Q: The target is a coenzyme F420-dependent NADP oxidoreductase from Sporocytophaga.

Target sequence: MKKTIAVIGAGGAMGSALSKSLAASGHHILLMDKDSEKCHKTYDSILAELPNADIEILNCIHEGSWEADVIIPAVSYEVQQEIADYIKDVVTGKIVISLINPMNEDKSKLLTSPLSSAAEELQNYLPYSKVVKAYNTIFPRDFKNISNADCFIAGDDETAVATVASLAKDSGMVPQLSGNLSASRTLEGMMLILIQLCRRNNIPESGYFKIFFPKSG

Starting minibinder: MRRRDDDDLIDAAERRTRRLFDRGGGSRRQRRYRHQFRELLENFRRGEFSRRIFLKNLRDFFYFYFRR

Structure prediction before any mutation:
């Protein structure tokens, strides 16, 4: 089950946390970021905790995306289309994980139409890729102490969804298959609500979902 | 949808790459590129994209494979 996973934006909070988590599970991680200093900081941080991690830095996102089985654009919503345009020719048939929430700057609302989502927009930009929504309800700081948090997964390709569910499980989360990619509309809204709940309770961005299903009978 | 002439294209692509695949070995990156090429062929065989897209990806394979 070892995968080669390209993380674009590996120097950012979410990219670095996810890279470390997947590397800890034995996956081969290609770390890419336009800010070389941040990318090297992520690399050094991972090796400091995981000396045997299978990670490398690449400077060319075309090369990294072609080499990978799974591509994770850990970038802001505002640059999603630009990144997709750069990689679209090298991700045919591959899994692309959408973790992006399309929020305005003060995180008070979603920027997408209620009949669309950031994940569906990404799929439109990458028509021959298998876009899967995942990780969008997990804060970067919570990866360190994740304790069976629900990770909601949505996508249109059954095999791609299963692969991403396996990755979430490797990171210590509970994969929750949430339907076709259009379920991303709801999943992105759930993160908006989670952030608003953090603010109402004076909690720094931290917290995650855990669904309780009571036993019948 | 898969077409009959797609099988001919697959066969031609496999013949052109046979020496690379039979040799084996190579750098880790070259082995990964050969893996990605096999996945591309399988997806094309299943009818997941057009001949034009397949030919584009085939050119990209040779470009990346020999770049390093």
């Amino acid at each position: 089950m070892k995968k080669t996973i390209a993380v674009i934006g590996a120097g950012g909070a979410m990219g670095s946390a996810l890279s470390k988590s997947l590397a800890a599970s034995g996956h081969h991680i290609l770390l890419m970021d336009k800010d070389s200093e941040k990318c090297h900081k992520t690399y050094d941080s991972i090796l400091a905790e995981l000396p045997n991690a299978d990670i490398e830095i690449l400077n060319c996102i075309h090369e990294g995306s072609w080499e990978a089985d799974v591509i994770i654009p850990a970038v802001s919503y505002e640059v999603q289309q630009e990144i997709a345009d750069y990689i679209k020719d090298v991700v045919t048939g591959k899994i692309v994980i959408s973790l992006i929430n399309p929020m305005n700057e003060d995180k008070s609302k979603l920027l997408t139409s209620p009949l669309s989502s950031a994940a569906e927009e990404l799929q439109n930009y990458l028509p021959y890729s298998k876009v899967v929504k995942a990780y969008n309800t997990i804060f970067p700081r919570d990866f360190k102490n994740i304790s069976n948090a629900d990770c909601f997964i949505a996508g249109d390709d059954e095999t791609a969804v299963a692969t991403v569910a396996s990755l979430a499980k490797d990171s210590g989360m509970v994969p929750q298959l949430s339907g076709n990619l259009s379920a991303s509309r709801t999943l992105e809204g759930m993160m908006l609500i989670l952030i608003q709940l953090c603010r109402r309770n004076n909690i720094p961005e931290s917290g995650y979902f855990k669904i309780f299903f009571p036993k019948s009978g | 949808m898969r077409r009959r002439d797609d099988d001919d294209l697959i066969d031609a692509a496999e013949r052109r790459t046979r020496r690379l695949f039979d040799r084996g070995g190579g750098s880790r990156r070259q082995r990964r590129y050969r893996h990605q090429f096999r996945e591309l062929l399988e997806n094309f065989r299943r009818g997941e994209f057009s001949r034009r897209i397949f030919l584009k990806n085939l050119r990209d394979f040779f470009y990346f494979y020999f770049r390093r």

How does this design sit?

A: Structures and outcomes alike are computed, with no lab measurement behind them. From the binder's second helix, R28, R29 and R32 pair with target acids, including D54, E63 and D69, while Q36 hydrogen-bonds around target E67. Binder Y33, N57, F61 and F64 surround target W66, and binder F49 and I53 rest against target Y128. Each trial alters the template, the best design so far.

Q: Is binding preserved with R32I+D60G+F64G?

A: No, predicted binding is reduced, and the template stays. Binder R32 loses its bonds to target T4 and D69, and F64 its ring beside target W66, while glycines may destabilize the third helix. No reliable pose emerges to separate these effects.

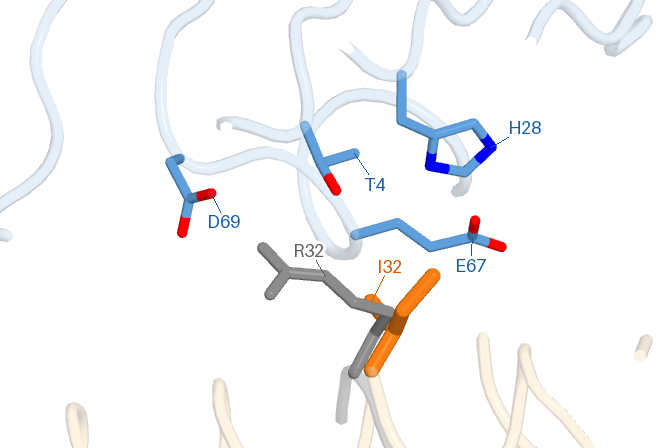
R32I near target T4, H28, E67 and D69, with the old side chain gray, the new one orange and target residues blue. In every panel, a dashed line is a polar contact in that particular model; the discussion ignores those that don't recur across predictions.

Q: Does N43A+D60F+F66L retain less affinity than the template?

A: No, it is predicted to hold more, and becomes the template. Binder D60 only grazes the target, whereas F60 lies against target D89 and V90. Removing an acid beside an acid may help, but the peripheral N43A and F66L could also contribute.

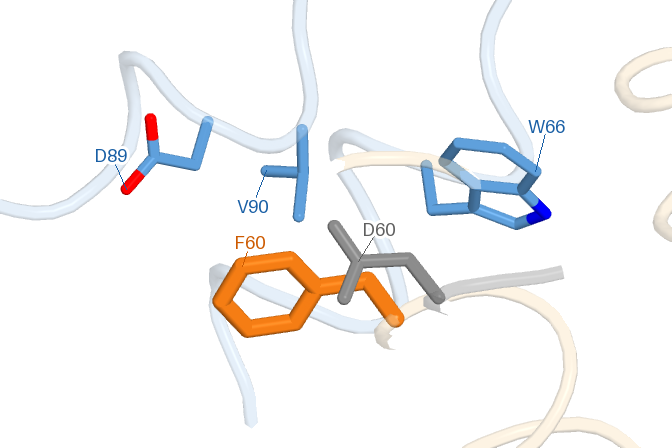
D60F near target W66, D89 and V90.

Q: How should R32Q+F49D+R67S rank in binding?

A: Below the template, by prediction, with no dependable pose. Glutamine cannot reproduce binder R32's salt bridge to target D69, and aspartate puts charge where F49 covers target T92 and Y128. Binder R67 only brushes target E63. The individual costs are unresolved.

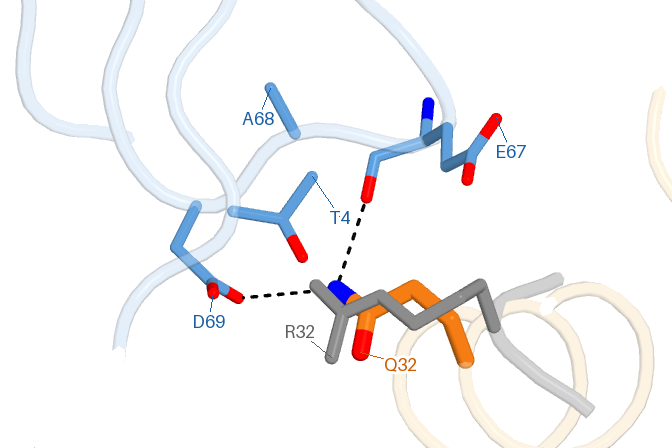
R32Q near target T4, E67, A68 and D69.

Q: Would you expect S50P+R51A to loosen the hold?

A: No, the modelled hold tightens greatly, making this the template. Neither original residue touches the target consistently, but P50 settles against target Y128. Proline suits an aromatic face and may stiffen the binder's loop, although A51, still out of contact, could help the third helix form.

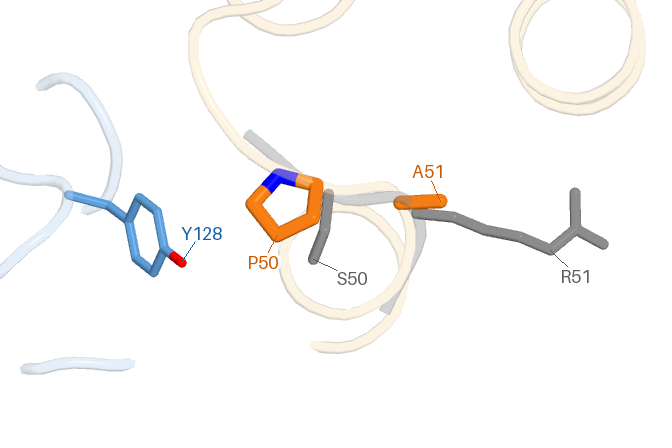
S50P+R51A near target Y128.

Q: How does R29L+L40I+F64N fare?

A: It fares worse in the prediction and is dropped. Binder position 29 gives up salt bridges to target E56 and E67, position 40 shifts from target T92 to W66, and N64 abandons the phenylalanine's contacts with target H62, E63 and W66. Any of these could matter.

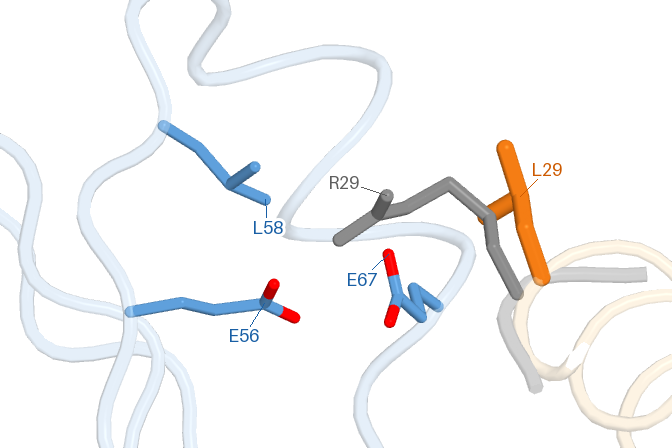
R29L near target E56, L58 and E67.

Q: Does binding survive R32Y+F49Y+F61W?

A: Predicted binding falls sharply, so the template stands. Binder position 32 loses its charge beside target D69, while the rings against target Y128 and W66 grow. Crowding is plausible, but the pose is too uncertain to show it.

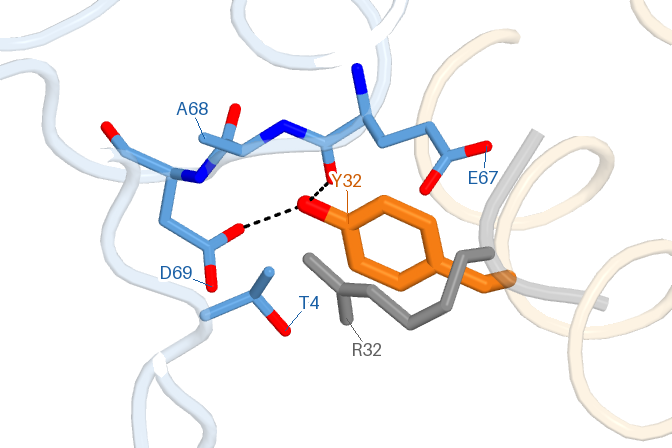
R32Y near target T4, E67, A68 and D69.

Q: Does Y33L retain less affinity?

A: No, its computed affinity rises, and it becomes the template. Leucine keeps the tyrosine's contacts with target W66 and E67, while binder R29 gains a salt bridge to target E63 and F64 reaches target C60. The smaller side chain may let its neighbors seat better.

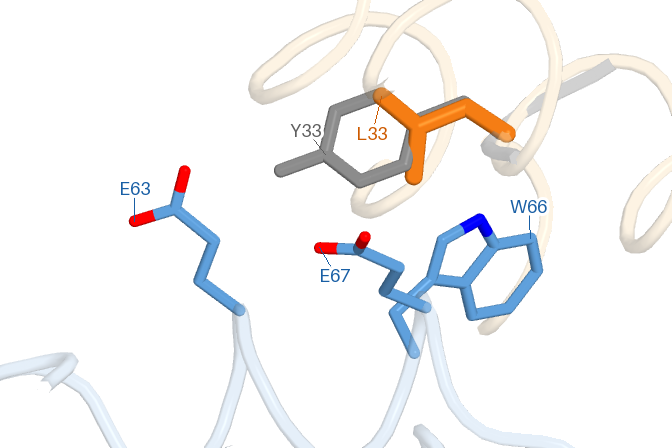
Y33L near target E63, W66 and E67.

Q: Where does R29A rank?

A: Its predicted binding is below the template's. Alanine forfeits the salt bridge to target E63, and binder L33 slips off target E67. Binder R68 picks up E63, apparently without making good the loss.

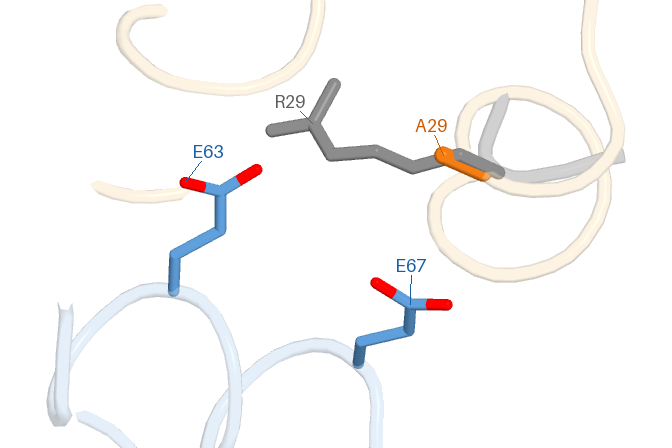
R29A near target E63 and E67.

Q: Would R67N loosen the hold?

A: Yes, the modelled hold loosens, and the template stays. Binder R67 forms a salt bridge with target E63, which the shorter, neutral asparagine cannot replace. Positive charge seems useful here too.

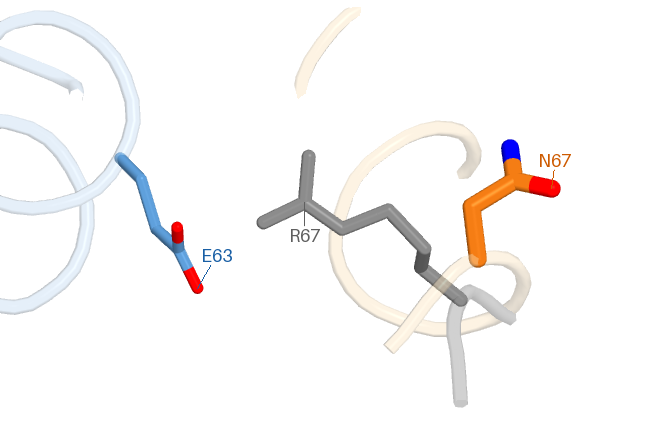
R67N near target E63.

Q: How does R29I+N57Q+F60G compare?

A: It is predicted to fare worse and is set aside. Binder I29 cannot pair with target E63, and G60 gives up the ring's contacts with target H62, D89 and V90. Binder Q57 keeps hydrogen bonds to target D89 and T92 but leaves W66. No single cause is isolated.

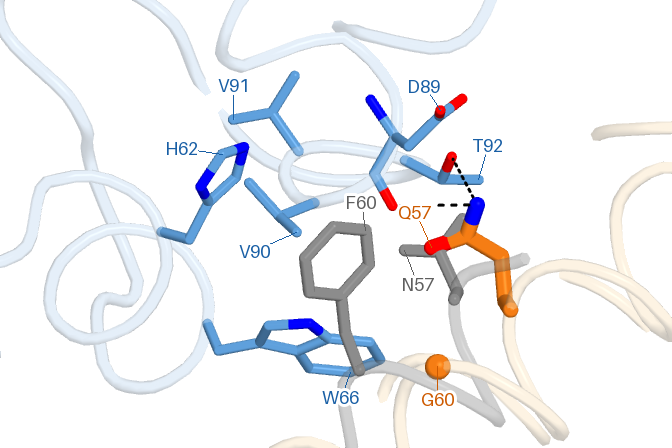
N57Q+F60G near target H62, W66, D89, V90, V91 and T92.

Q: Is binding preserved with Q36R+E48D+R67K?

A: No, predicted binding is greatly reduced, and the template remains. Binder R36 gains a salt bridge to target D69 but sits close to positive K94, which the glutamine hydrogen-bonds. That repulsion is a plausible cause, as binder K67 still pairs with target E63 and position 48 remains marginal.

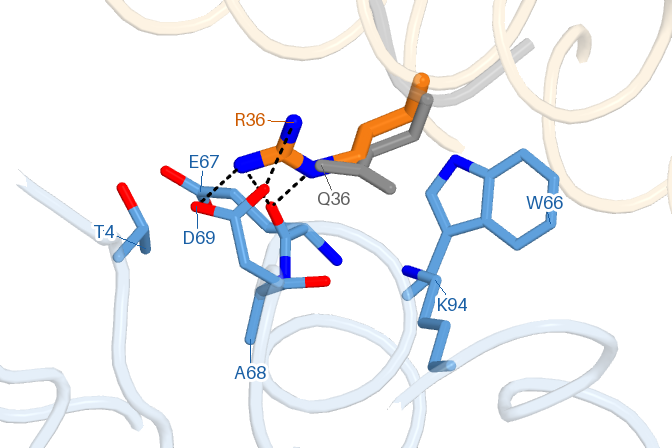
Q36R near target T4, W66, E67, A68, D69 and K94.

Q: Does I53T retain less affinity?

A: No, it is expected to hold more, and is carried forward. Threonine stays against target T92 but loses isoleucine's contact with Y128, while binder Q36 gains contacts with target A68 and K94. Less bulk may let the helices settle, though the contacts do not clearly explain the gain.

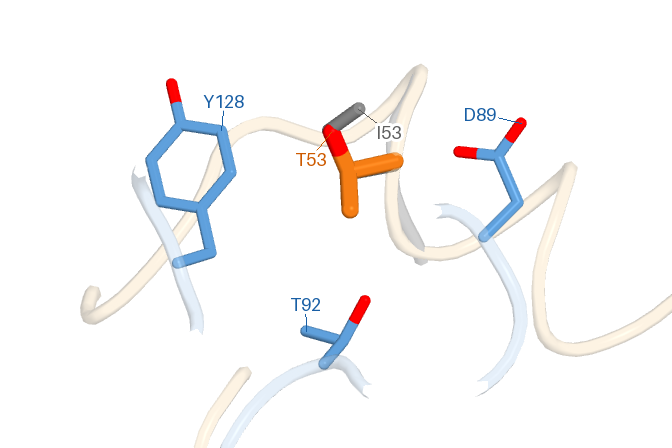
I53T near target D89, T92 and Y128.

Q: How should R2L+T17A+L41A rank?

A: Above the template in predicted binding, so it takes over. None of these positions contacts the target steadily, before or after. Binder L58 gains target W66, while R28 and R29 shed some salt bridges. The benefit is presumably indirect, perhaps through the binder's fold.

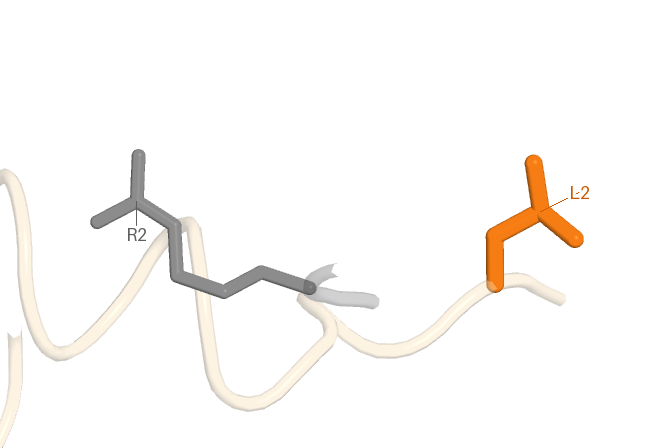
R2L, with the old binder laid onto the new pose and no target residue close enough to draw.

Q: Would N57Q alone loosen the hold?

A: Yes, it is predicted to loosen, and asparagine stays. Binder N57 hydrogen-bonds to target T92 and the backbone of D89. Glutamine keeps T92 and touches more residues, but trades the D89 bond for other backbone bonds. The shorter amide apparently fits better.

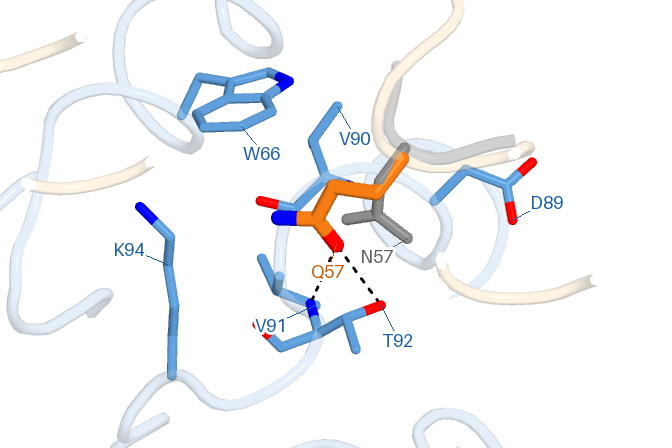
N57Q near target W66, D89, V90, V91, T92 and K94.

Q: How does R28L+F37M+F64H fare?

A: Far worse, by prediction, leaving the template in place. Binder L28 loses the arginine's bonds to target H28 and D54, and H64 keeps target E63 and W66 but loses C60 and H62. Position 37 has little contact to lose, so the other two are likelier causes.

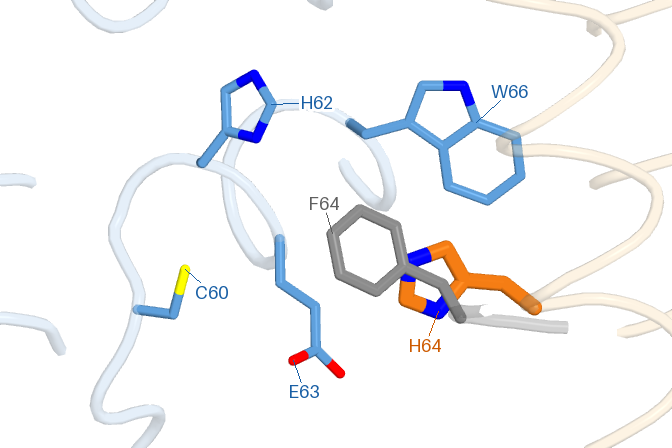
F64H near target C60, H62, E63 and W66.

Q: Is binding preserved with R32H?

A: No, computed binding drops steeply, so arginine stays. Histidine still bonds to target E67's backbone, but loses the hydrogen bond to T4 and replaces the D69 salt bridge with a hydrogen bond. This site seems to need arginine's reach and charge.

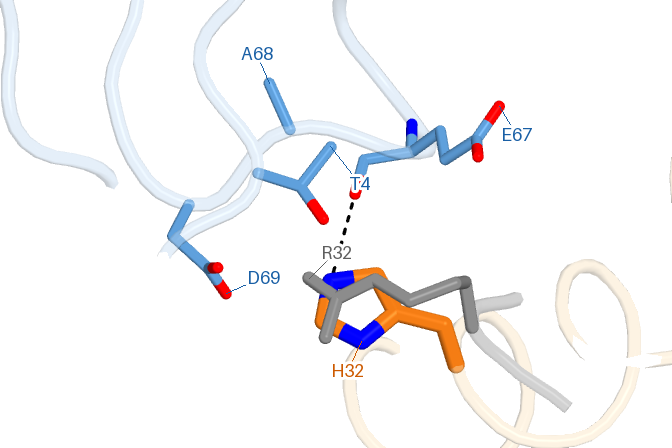
R32H near target T4, E67, A68 and D69.

Q: Does P50R retain less affinity?

A: Yes, much less is predicted, and proline stays. Arginine lets go of target Y128, and binder T53 loses target T92. This supports a role for proline itself, whether through contact, loop shape or both.

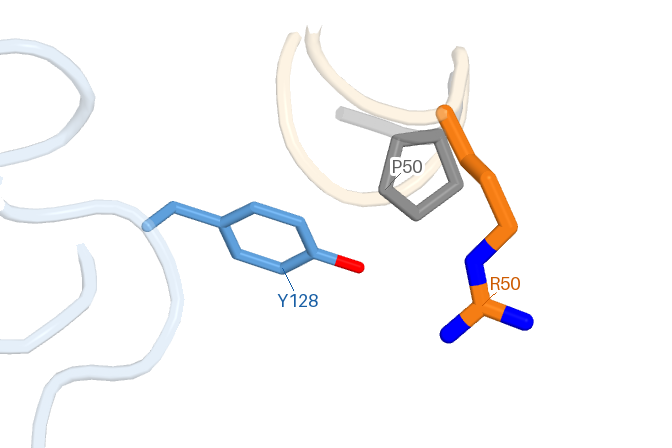
P50R near target Y128.

Q: Where does L33Y+Q36Y+K56H rank?

A: Far below the template in predicted binding, so it is dropped. Binder Y33 adds a hydrogen bond to target E63, but Y36 loses the glutamine's bonds to target E67, A68 and D69, and H56 leaves target D89. Binder N57 and L58 also lose contacts with target W66, perhaps displaced by the added bulk.

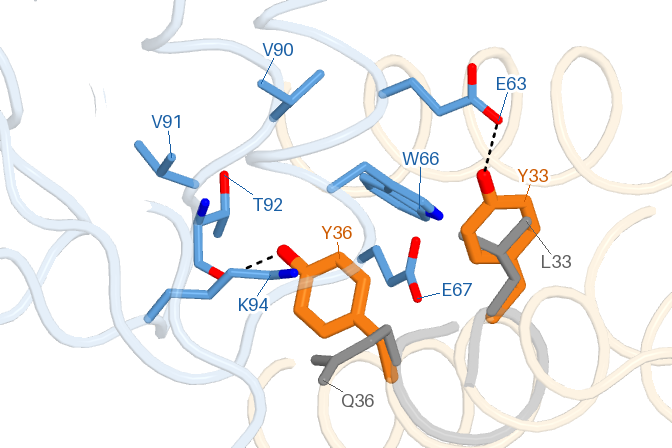
Q36Y+L33Y near target E63, W66, E67, V90, V91, T92 and K94.

Q: Which design is best overall?

A: The one carrying R2L+T17A+L41A+N43A+Y33L+S50P+R51A+I53T+D60F+F66L, predicted to bind far better than the start, with a confidently modelled interface.

Final sequence: MLRRDDDDLIDAAERRARRLFDRGGGSRRQRRLRHQFRELAEAFRRGEFPARTFLKNLRFFFYFYLRR

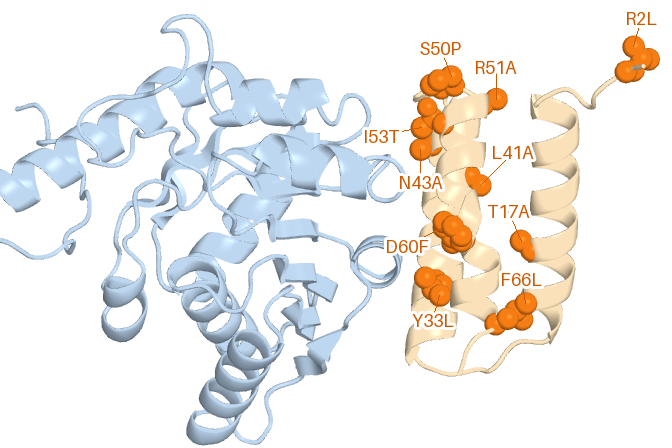
The final complex, with the target pale blue, the binder pale orange and side chains that differ from the start as orange spheres.

Q: What does this target want from a binder?

A: The predictions favor a hydrophobic cluster around target W66, supplied by binder L33, L40, L58, F61 and F64, with leucine preferred to tyrosine at 33. Beside target T92 and Y128, they favor binder F49, P50 and a compact T53.

On the acidic side, they favor arginines: binder R32 for target D69, and R29 and R67 for target E63. Binder R28, pairing with target D54, looks useful too, though it is never changed alone. Neutral amides suit the hydrogen-bonding sites, with binder Q36 at target E67 to D69 and the short N57 between target D89 and T92.

The clearest things to avoid, by these predictions, are replacing binder R32 or P50, neutralizing R29 or R67, and lengthening N57. Combined substitutions also caution against bulk or positive charge at binder position 36, and against losing phenylalanine at 49, 60 or 64.